The target, a DUF1642 domain-containing protein from Streptococcus suis, was represented by the sequence: MDGYEIEREKLYTVEIPDPNCLDVVTFLCKENGKVFIGGDIFWDELPNYNWKKEPENQLTESEIKQDFEWAWQFREEV

The starting binder was an antibody Fv with the sequences: VH: EVKLVESGGGLGQPGGSLRLSCATSGFTFSNHAINWARQPPGKALEWLGFIRSKAKGGTTEYSASVKGRFTISRDNSQGILYLQMNTLRAEDSATYYCARFTNTEYSYWGQGTSVTVSS VL: DVLMTQTPLSLPVSLGDQASISCRFSQSPPYENAYKRVEWYLQKSGQSPKLLIYKASNRASGVPDRFSGSGSGTDFTLKISRVEAEDLGVYYCFQRFQIPPTFGGGTKLEIK

Folding the sequences together gives this model.
Amino acid sequence: MDGYEIEREKLYTVEIPDPNCLDVVTFLCKENGKVFIGGDIFWDELPNYNWKKEPENQLTESEIKQDFEWAWQFREEV
Amino acid sequence: EVKLVESGGGLGQPGGSLRLSCATSGFTFSNHAINWARQPPGKALEWLGFIRSKAKGGTTEYSASVKGRFTISRDNSQGILYLQMNTLRAEDSATYYCARFTNTEYSYWGQGTSVTVSS
Amino acid sequence: DVLMTQTPLSLPVSLGDQASISCRFSQSPPYENAYKRVEWYLQKSGQSPKLLIYKASNRASGVPDRFSGSGSGTDFTLKISRVEAEDLGVYYCFQRFQIPPTFGGGTKLEIK
């Protein structure tokens, strides 16, 4: 019954490697349908905060590959 | 309940030194960066510096206004933050606050301690 | 360093008025999502600063819905839809997307 099947595309986070900075993480984000390279500084974060749990940082394969196919190699399945 | 309490303020002389303390409770102190800020009478808030958590190496950053003169340190076993103020100037006269920022709906500040540097 | 220019410096109002406070950065933030590290504080006379808005638009704990934050890029705004007596004091914008963190110069909300 196709109408009852939950078709949830797999979601991924994509961290862009930056080995030179411990306080900053760079990652793909989505806002208003647009995927872009974002970042954040985590020098004062709560111990349990996890940027990977934010919905705007969880992307489908097609969303990533549209403009950032080179970053697909850095994906982590949610 | 998270609590920060500053102490050690008072009268200082130009060129002298003063040490402020920030006693903390209600959270695991060593897990968090803690900041110092100040406010001269009738003027804007100014961020002064922070010390990173133990996991981030306990390193410090300073505003240009105090770098080289002030030193932030922490005692993780007692949950106490320090500000060592050397080479005091009249413009260091202010209320000094310690603060913990969280990027959540909470921000924690002490009530402040007053420092006056005589001219 | 990011210079945060607040306007106006003083904002006289009558109770019940709408108030609007602007914060402008001297340089573009390093990332498009840097707005998530922009905050607003209220400092009442004789008190420590209290968080009003975090992540540019989210109200802090216990903050009434008459407060709203907005903005992106270099321009951010705090609005108060109906000023009440407990809203009087000095408002500061604050950025933590770049070291060193910096405060705006403050806007004093006061009665006409």

The site comprised strands around F36 to I41, the loop that follows them, and nearby acidic residues such as D23, E31 and E56. The loop presented W43 beside D44 and E45. Binder positions carry the prefix H: (heavy) or L: (light), target residues carry none, and numbering is sequential along each chain. All structures and binding outcomes were computed, and none was measured. Each variant was compared with its parent, the best design up to that point.

The first variant combined Y to K at position L:31, K to Y at L:36 and Q to S at L:98. The tyrosine had rested on G38 and G39, the lysine had paired with E56, and the glutamine had grazed I41. The substitutions were predicted to destabilize the complex greatly. No reliable pose emerged, so lost ring packing and a lost salt bridge were only possible causes.

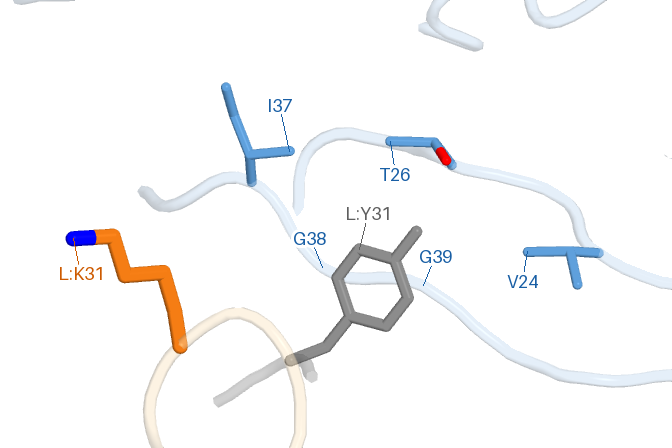
Y to K at L:31, overlaid on the parent's pose, with the old side chain gray, the new one orange and target residues including G38 and G39 blue. In every panel, a dashed line is a polar contact in that particular model; only those that persist from model to model count as bonds in the text.

The next variant made R to F at position H:52, Y to F at L:35 and I to V at L:99. These residues had, respectively, paired with D23, hydrogen-bonded to E31, and brushed I41 and W43. Put simply, the binder was expected to stick far less tightly. It could not be placed with confidence, although phenylalanine could have supplied neither polar interaction.

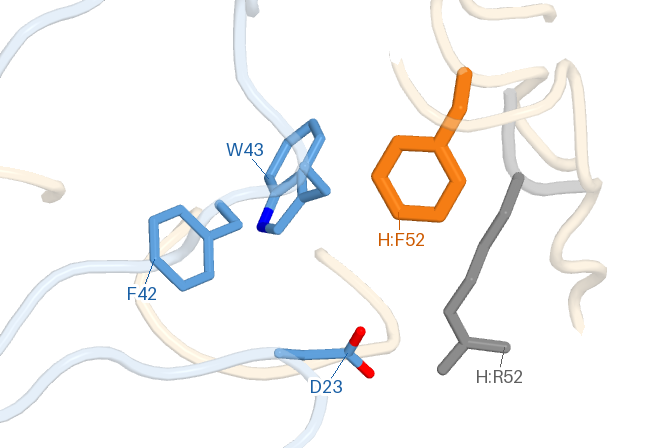
R to F at H:52, with D23, F42 and W43.

H to V at position H:32 was tried with N to S at L:33 and I to L at L:99. The histidine had lain against L46 and P47, the asparagine had hydrogen-bonded to the G39 backbone, and the isoleucine had skimmed I41 and W43. With these swapped in, the design was a much weaker predicted binder. Its geometry was uncertain, but serine may have been too short to reach G39.

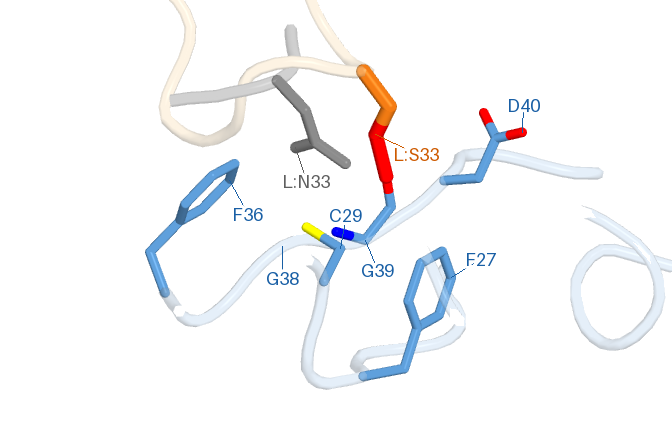
N to S at L:33, with C29, F36, G38 and G39.

Y to S at position L:31 and F to W at L:97 altered the ring lying on G38 and G39 and one lightly touching I41. The change badly hurt predicted binding and gave no dependable pose. Glycines leave the backbone exposed for a flat ring to cover, which serine presumably could not do.

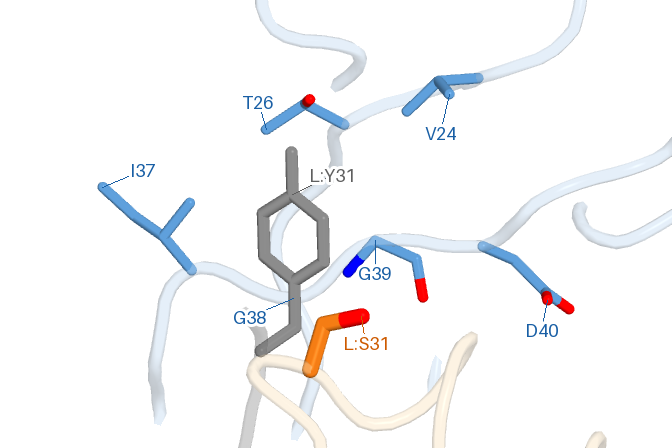
Y to S at L:31, overlaid on the parent's pose, with V24, G38 and G39.

Another variant carried Y to F at position L:31, E to A at L:32 and Y to H at L:35. The old residues had contacted the glycine pair, F36 and E31, respectively. The result was a gain in predicted affinity, and this became the parent. L:F31 reached V24 and D40 as well as the glycines, L:A32 still met F36, and L:H35 kept the hydrogen bond to E31, although H:K56 lost its bond to the L22 backbone. Dropping the hydroxyl may have let the ring settle against V24, and removing a carboxylate may have eased repulsion from the acidic target, but neither effect was isolated.

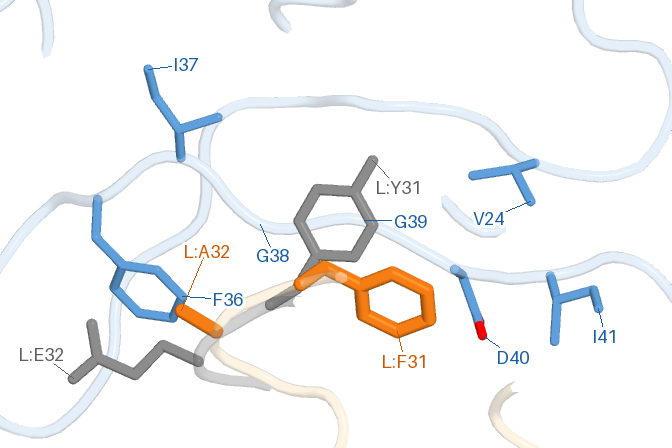
Y to F at L:31 and E to A at L:32, with V24, F36, G38, G39 and D40.

On this parent, R to H at position H:52 joined F to Q at L:31 and R to Y at L:37. H:R52 had only grazed D23 here, L:F31 had covered the glycines, and L:R37 had formed salt bridges with D40 and E45 and bonded to the I41 backbone. The modelled complex was strongly destabilized and had no trustworthy pose. Removing a positive charge from among these carboxylates plausibly contributed.

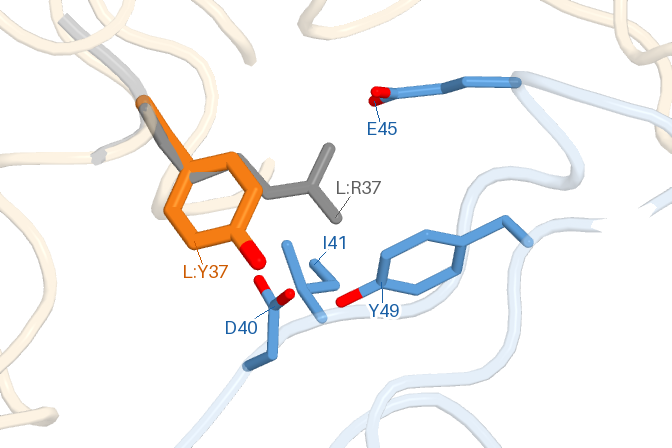
R to Y at L:37, overlaid on the parent's pose, with D40, I41 and E45.

H to T at position H:32, N to W at L:33 and R to M at L:96 came next. The first two residues had bonded to the backbone at E45 and G39, respectively, while the arginine had lain on W43 and paired with E45. The binder was predicted to hold on much less tightly. Without a credible pose, crowding by tryptophan and the missing charge remained conjectures.

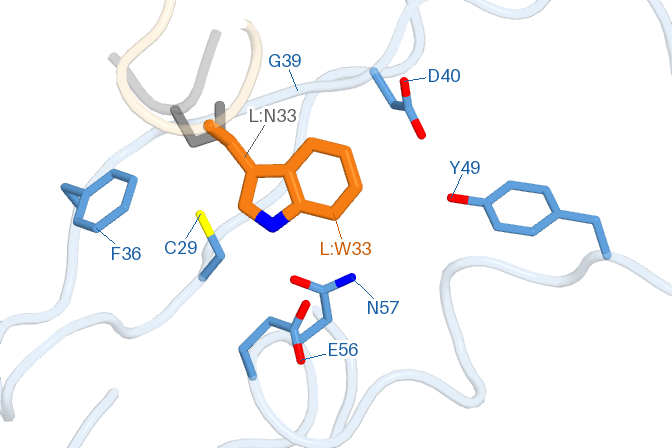
N to W at L:33, with C29, F36 and G39.

N to D at position H:31 was combined with K to L at H:56 and F to L at L:31. The asparagine had brushed P47, the lysine had leaned on D44, and the phenylalanine had spanned V24 and G38 to D40. The design ended up a weaker predicted binder. H:D31 met P47, H:L56 met W43, and salt bridges to D44 and E54 appeared elsewhere, but L:L31 retained only V24 and G39, and H:H32 left P47. The lost packing may have outweighed the additions.

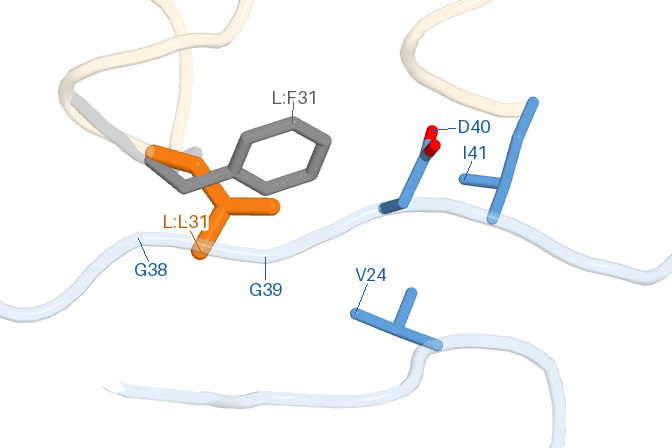
F to L at L:31, with V24, G38, G39 and D40.

F to Y at position H:50, I to R at L:99 and P to A at L:101 all changed residues lying against W43, with the isoleucine also meeting I41. The change greatly helped predicted binding and was carried forward. L:R99 kept that packing while adding a salt bridge to D23 and a hydrogen bond to the F42 backbone. H:Y50 bonded to the W43 backbone, and it packed against that residue alongside L:A101 and, newly, H:W47. Arginine probably suited this spot by offering both a greasy stem and a charged tip, though its share of the gain was not separated.

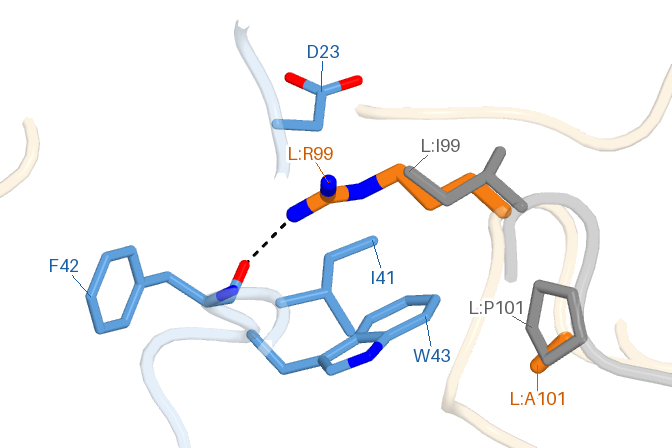
I to R at L:99 and P to A at L:101, with D23, I41, F42 and W43.

The new parent received N to K at position H:103, R to I at L:96 and R to W at L:99. The asparagine had scarcely reached E45, while the arginines had flanked W43 and paired with E45 and D23. The calculation gave a large loss in affinity. H:K103 gained a salt bridge to D40 and both hydrophobic replacements still met W43, but the arginines' polar bonds were gone. Packing apparently could not replace them.

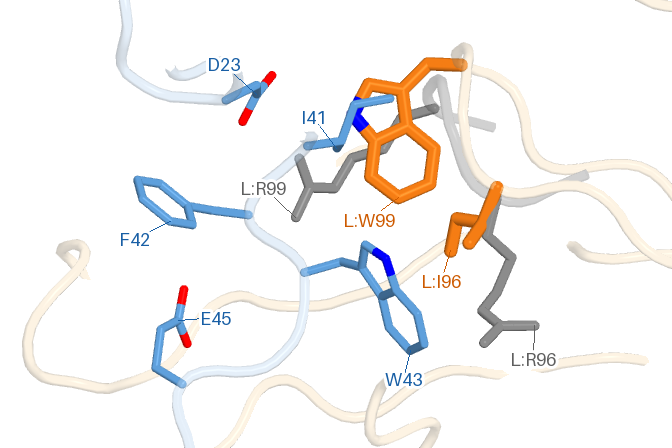
R to W at L:99 and R to I at L:96, with D23, W43 and E45.

Y to R at position H:50 accompanied F to M at L:31 and N to S at L:33. The tyrosine had held W43, and the light-chain pair had gripped the strand around G39. Together the substitutions severely destabilized the predicted complex. No clear pose was obtained, but losing aromatic surface on both patches could have been responsible.

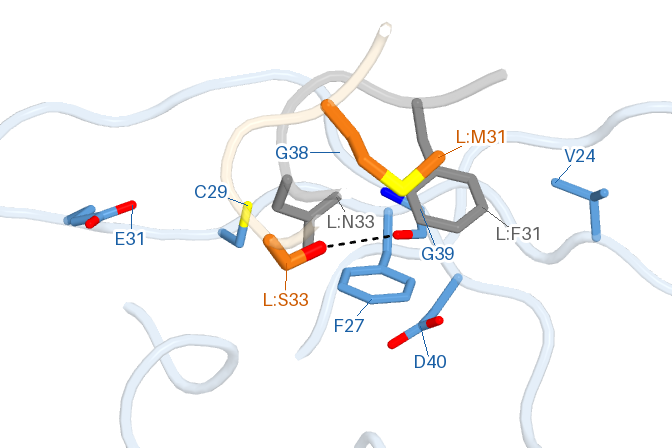
F to M at L:31 and N to S at L:33, with V24, G38, G39 and D40.

F to N at position H:101 and T to I at H:102 replaced residues that had grazed E45 and rested on L46. In short, the binder was expected to stick much less tightly. H:N101 bonded to the E45 backbone, but H:I102 made no lasting contact and H:R52 came away from D44. The heavy-chain loops may have shifted unfavorably.

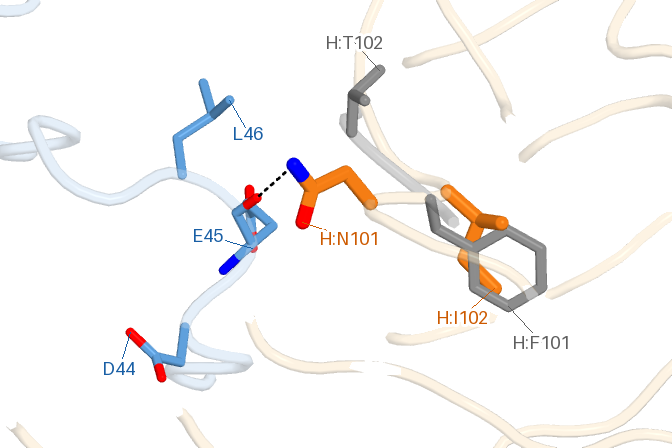
F to N at H:101 and T to I at H:102, with D44, E45 and L46.

P to D at position L:29 was made with F to Y at L:31 and R to P at L:99. The old proline had lacked a stable contact, the phenylalanine had covered V24, G39 and D40, and the arginine had engaged D23 and I41 to W43. These swaps left a far weaker predicted binder with an unresolved pose. Adding an acid while removing an arginine likely suited the acidic surface poorly.

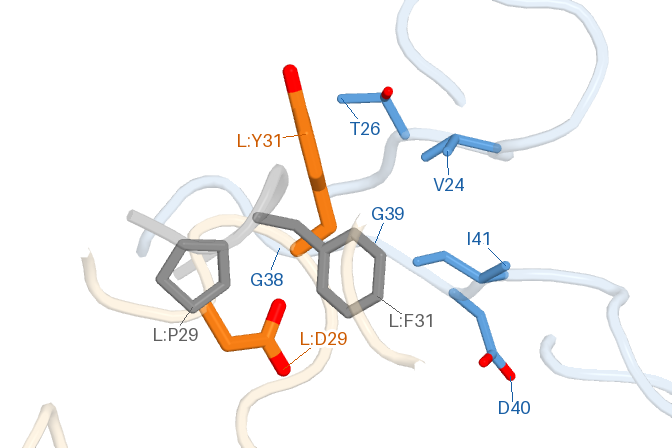
F to Y at L:31 and P to D at L:29, with V24, G39 and D40.

Q to W at position L:98 and R to Y at L:99 replaced a glutamine that had skimmed I41 and W43 and the arginine paired with D23. The change sharply hurt computed binding. Both rings lay by I41 and F42, the tryptophan only marginally, while H:W47 and H:Y50 lost their packing against W43. A new salt bridge from H:R52 to D44 seemingly could not offset this and the loss of the arginine's bonds.

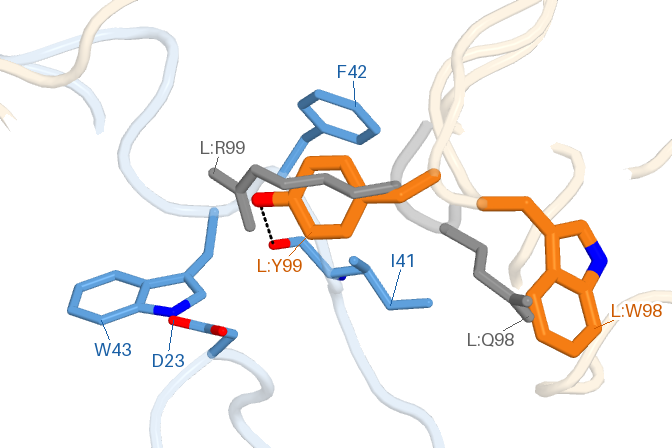
R to Y at L:99 and Q to W at L:98, with D23, I41, F42 and W43.

F to L was then introduced at both position H:101, which had brushed E45, and L:31, which had covered V24, G39 and D40. The variant showed a large loss in predicted affinity. H:L101 still grazed E45, whereas L:L31 touched only the glycines. This suggested that branched leucine fitted the strand less well than a ring, though the heavy-chain substitution may also have mattered.

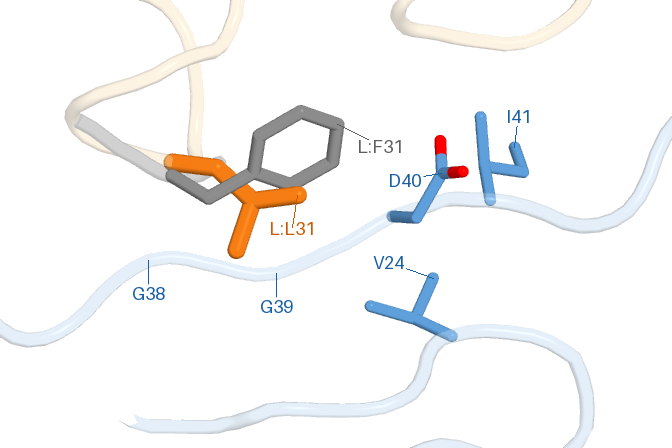
F to L at L:31, with V24, G38, G39 and D40.

N to T at position H:103, F to L at L:97 and A to W at L:101 were tested together. The first two residues had lightly touched E45 and I41, and the alanine had sat against W43. The complex was predicted to be far less stable. H:T103 lost steady contact, L:L97 still brushed I41, and L:W101 met I41 instead of W43. Heavy-chain contacts with W43 and D44 also disappeared, perhaps because the bulky indole displaced the target loop.

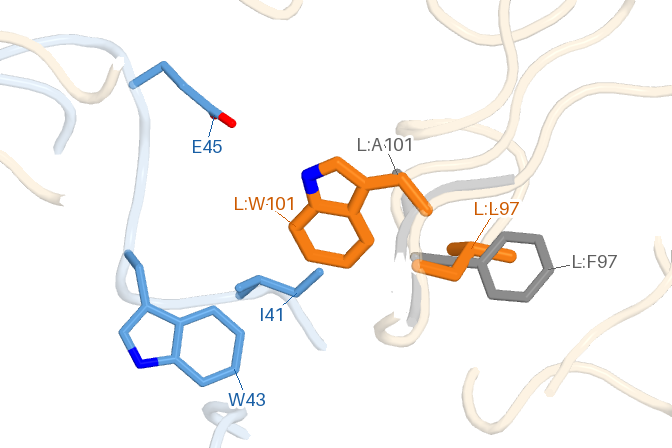
A to W at L:101 and F to L at L:97, with I41, W43 and E45.

K to L at position H:56 and R to P at L:99 replaced a lysine lying on D44 and the arginine bonded to D23 and F42. The modelled binder stuck far less tightly. H:L56 only skimmed F42 and D44, L:P99 hardly reached I41, and H:R52 and H:S53 lost contacts with D44. Proline probably lacked the reach and charge favored here.

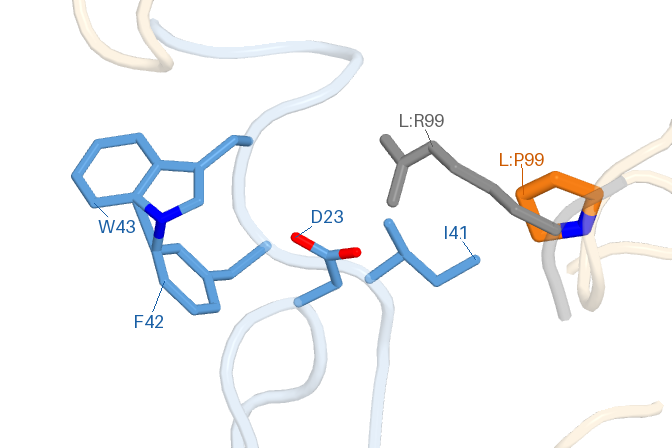
R to P at L:99, with D23, I41, F42 and W43.

Y to F at position H:50 was paired with F to M at H:101. The tyrosine had packed against W43 and bonded to its backbone, and the phenylalanine had grazed E45. With these swapped in, the design was a stronger predicted binder and was kept. H:F50 retained the packing without the hydrogen bond, suggesting that the hydroxyl was dispensable, and H:M101 still only brushed E45. The contacts did not explain the gain.

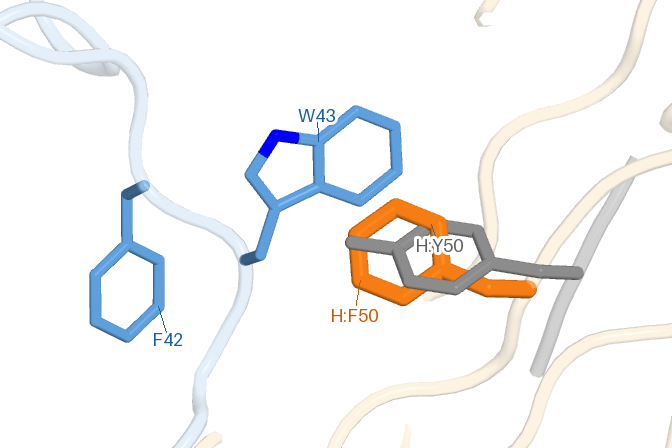
Y to F at H:50, with F42 and W43.

That variant was the best overall, with the sequences: VH: EVKLVESGGGLGQPGGSLRLSCATSGFTFSNHAINWARQPPGKALEWLGFIRSKAKGGTTEYSASVKGRFTISRDNSQGILYLQMNTLRAEDSATYYCARMTNTEYSYWGQGTSVTVSS VL: DVLMTQTPLSLPVSLGDQASISCRFSQSPPFANAHKRVEWYLQKSGQSPKLLIYKASNRASGVPDRFSGSGSGTDFTLKISRVEAEDLGVYYCFQRFQRPATFGGGTKLEIK

It had a confidently modelled interface and was predicted to bind far better than the starting design. It retained L:F31, L:A32, L:H35, L:R99, L:A101 and H:M101, while H:50 had returned to its original phenylalanine.

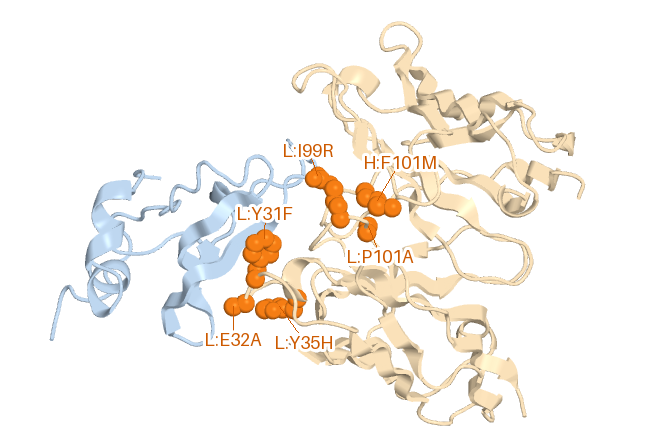
The final complex, with the target pale blue, the binder pale orange and side chains differing from the start as orange spheres.

Taken together, the predictions favored a binder that enclosed W43 and met the surrounding acids with positive charge. This meant arginine at L:37 for D40 and E45, at L:96 for E45, and at L:99 and H:52 for D23, supported by lysine at L:36 for E56. Around W43 they favored an aromatic ring at H:50 and a small residue at L:101. Along the strands they favored phenylalanine at L:31, asparagine at L:33 for the G39 backbone, and a hydrogen-bond donor at L:35 for E31. Because substitutions always came in groups, each preference remained an inference. The changes to avoid, on these predictions, were removing the interface arginines, putting a non-aromatic residue at L:31, shortening or enlarging L:N33, and adding bulk at L:101.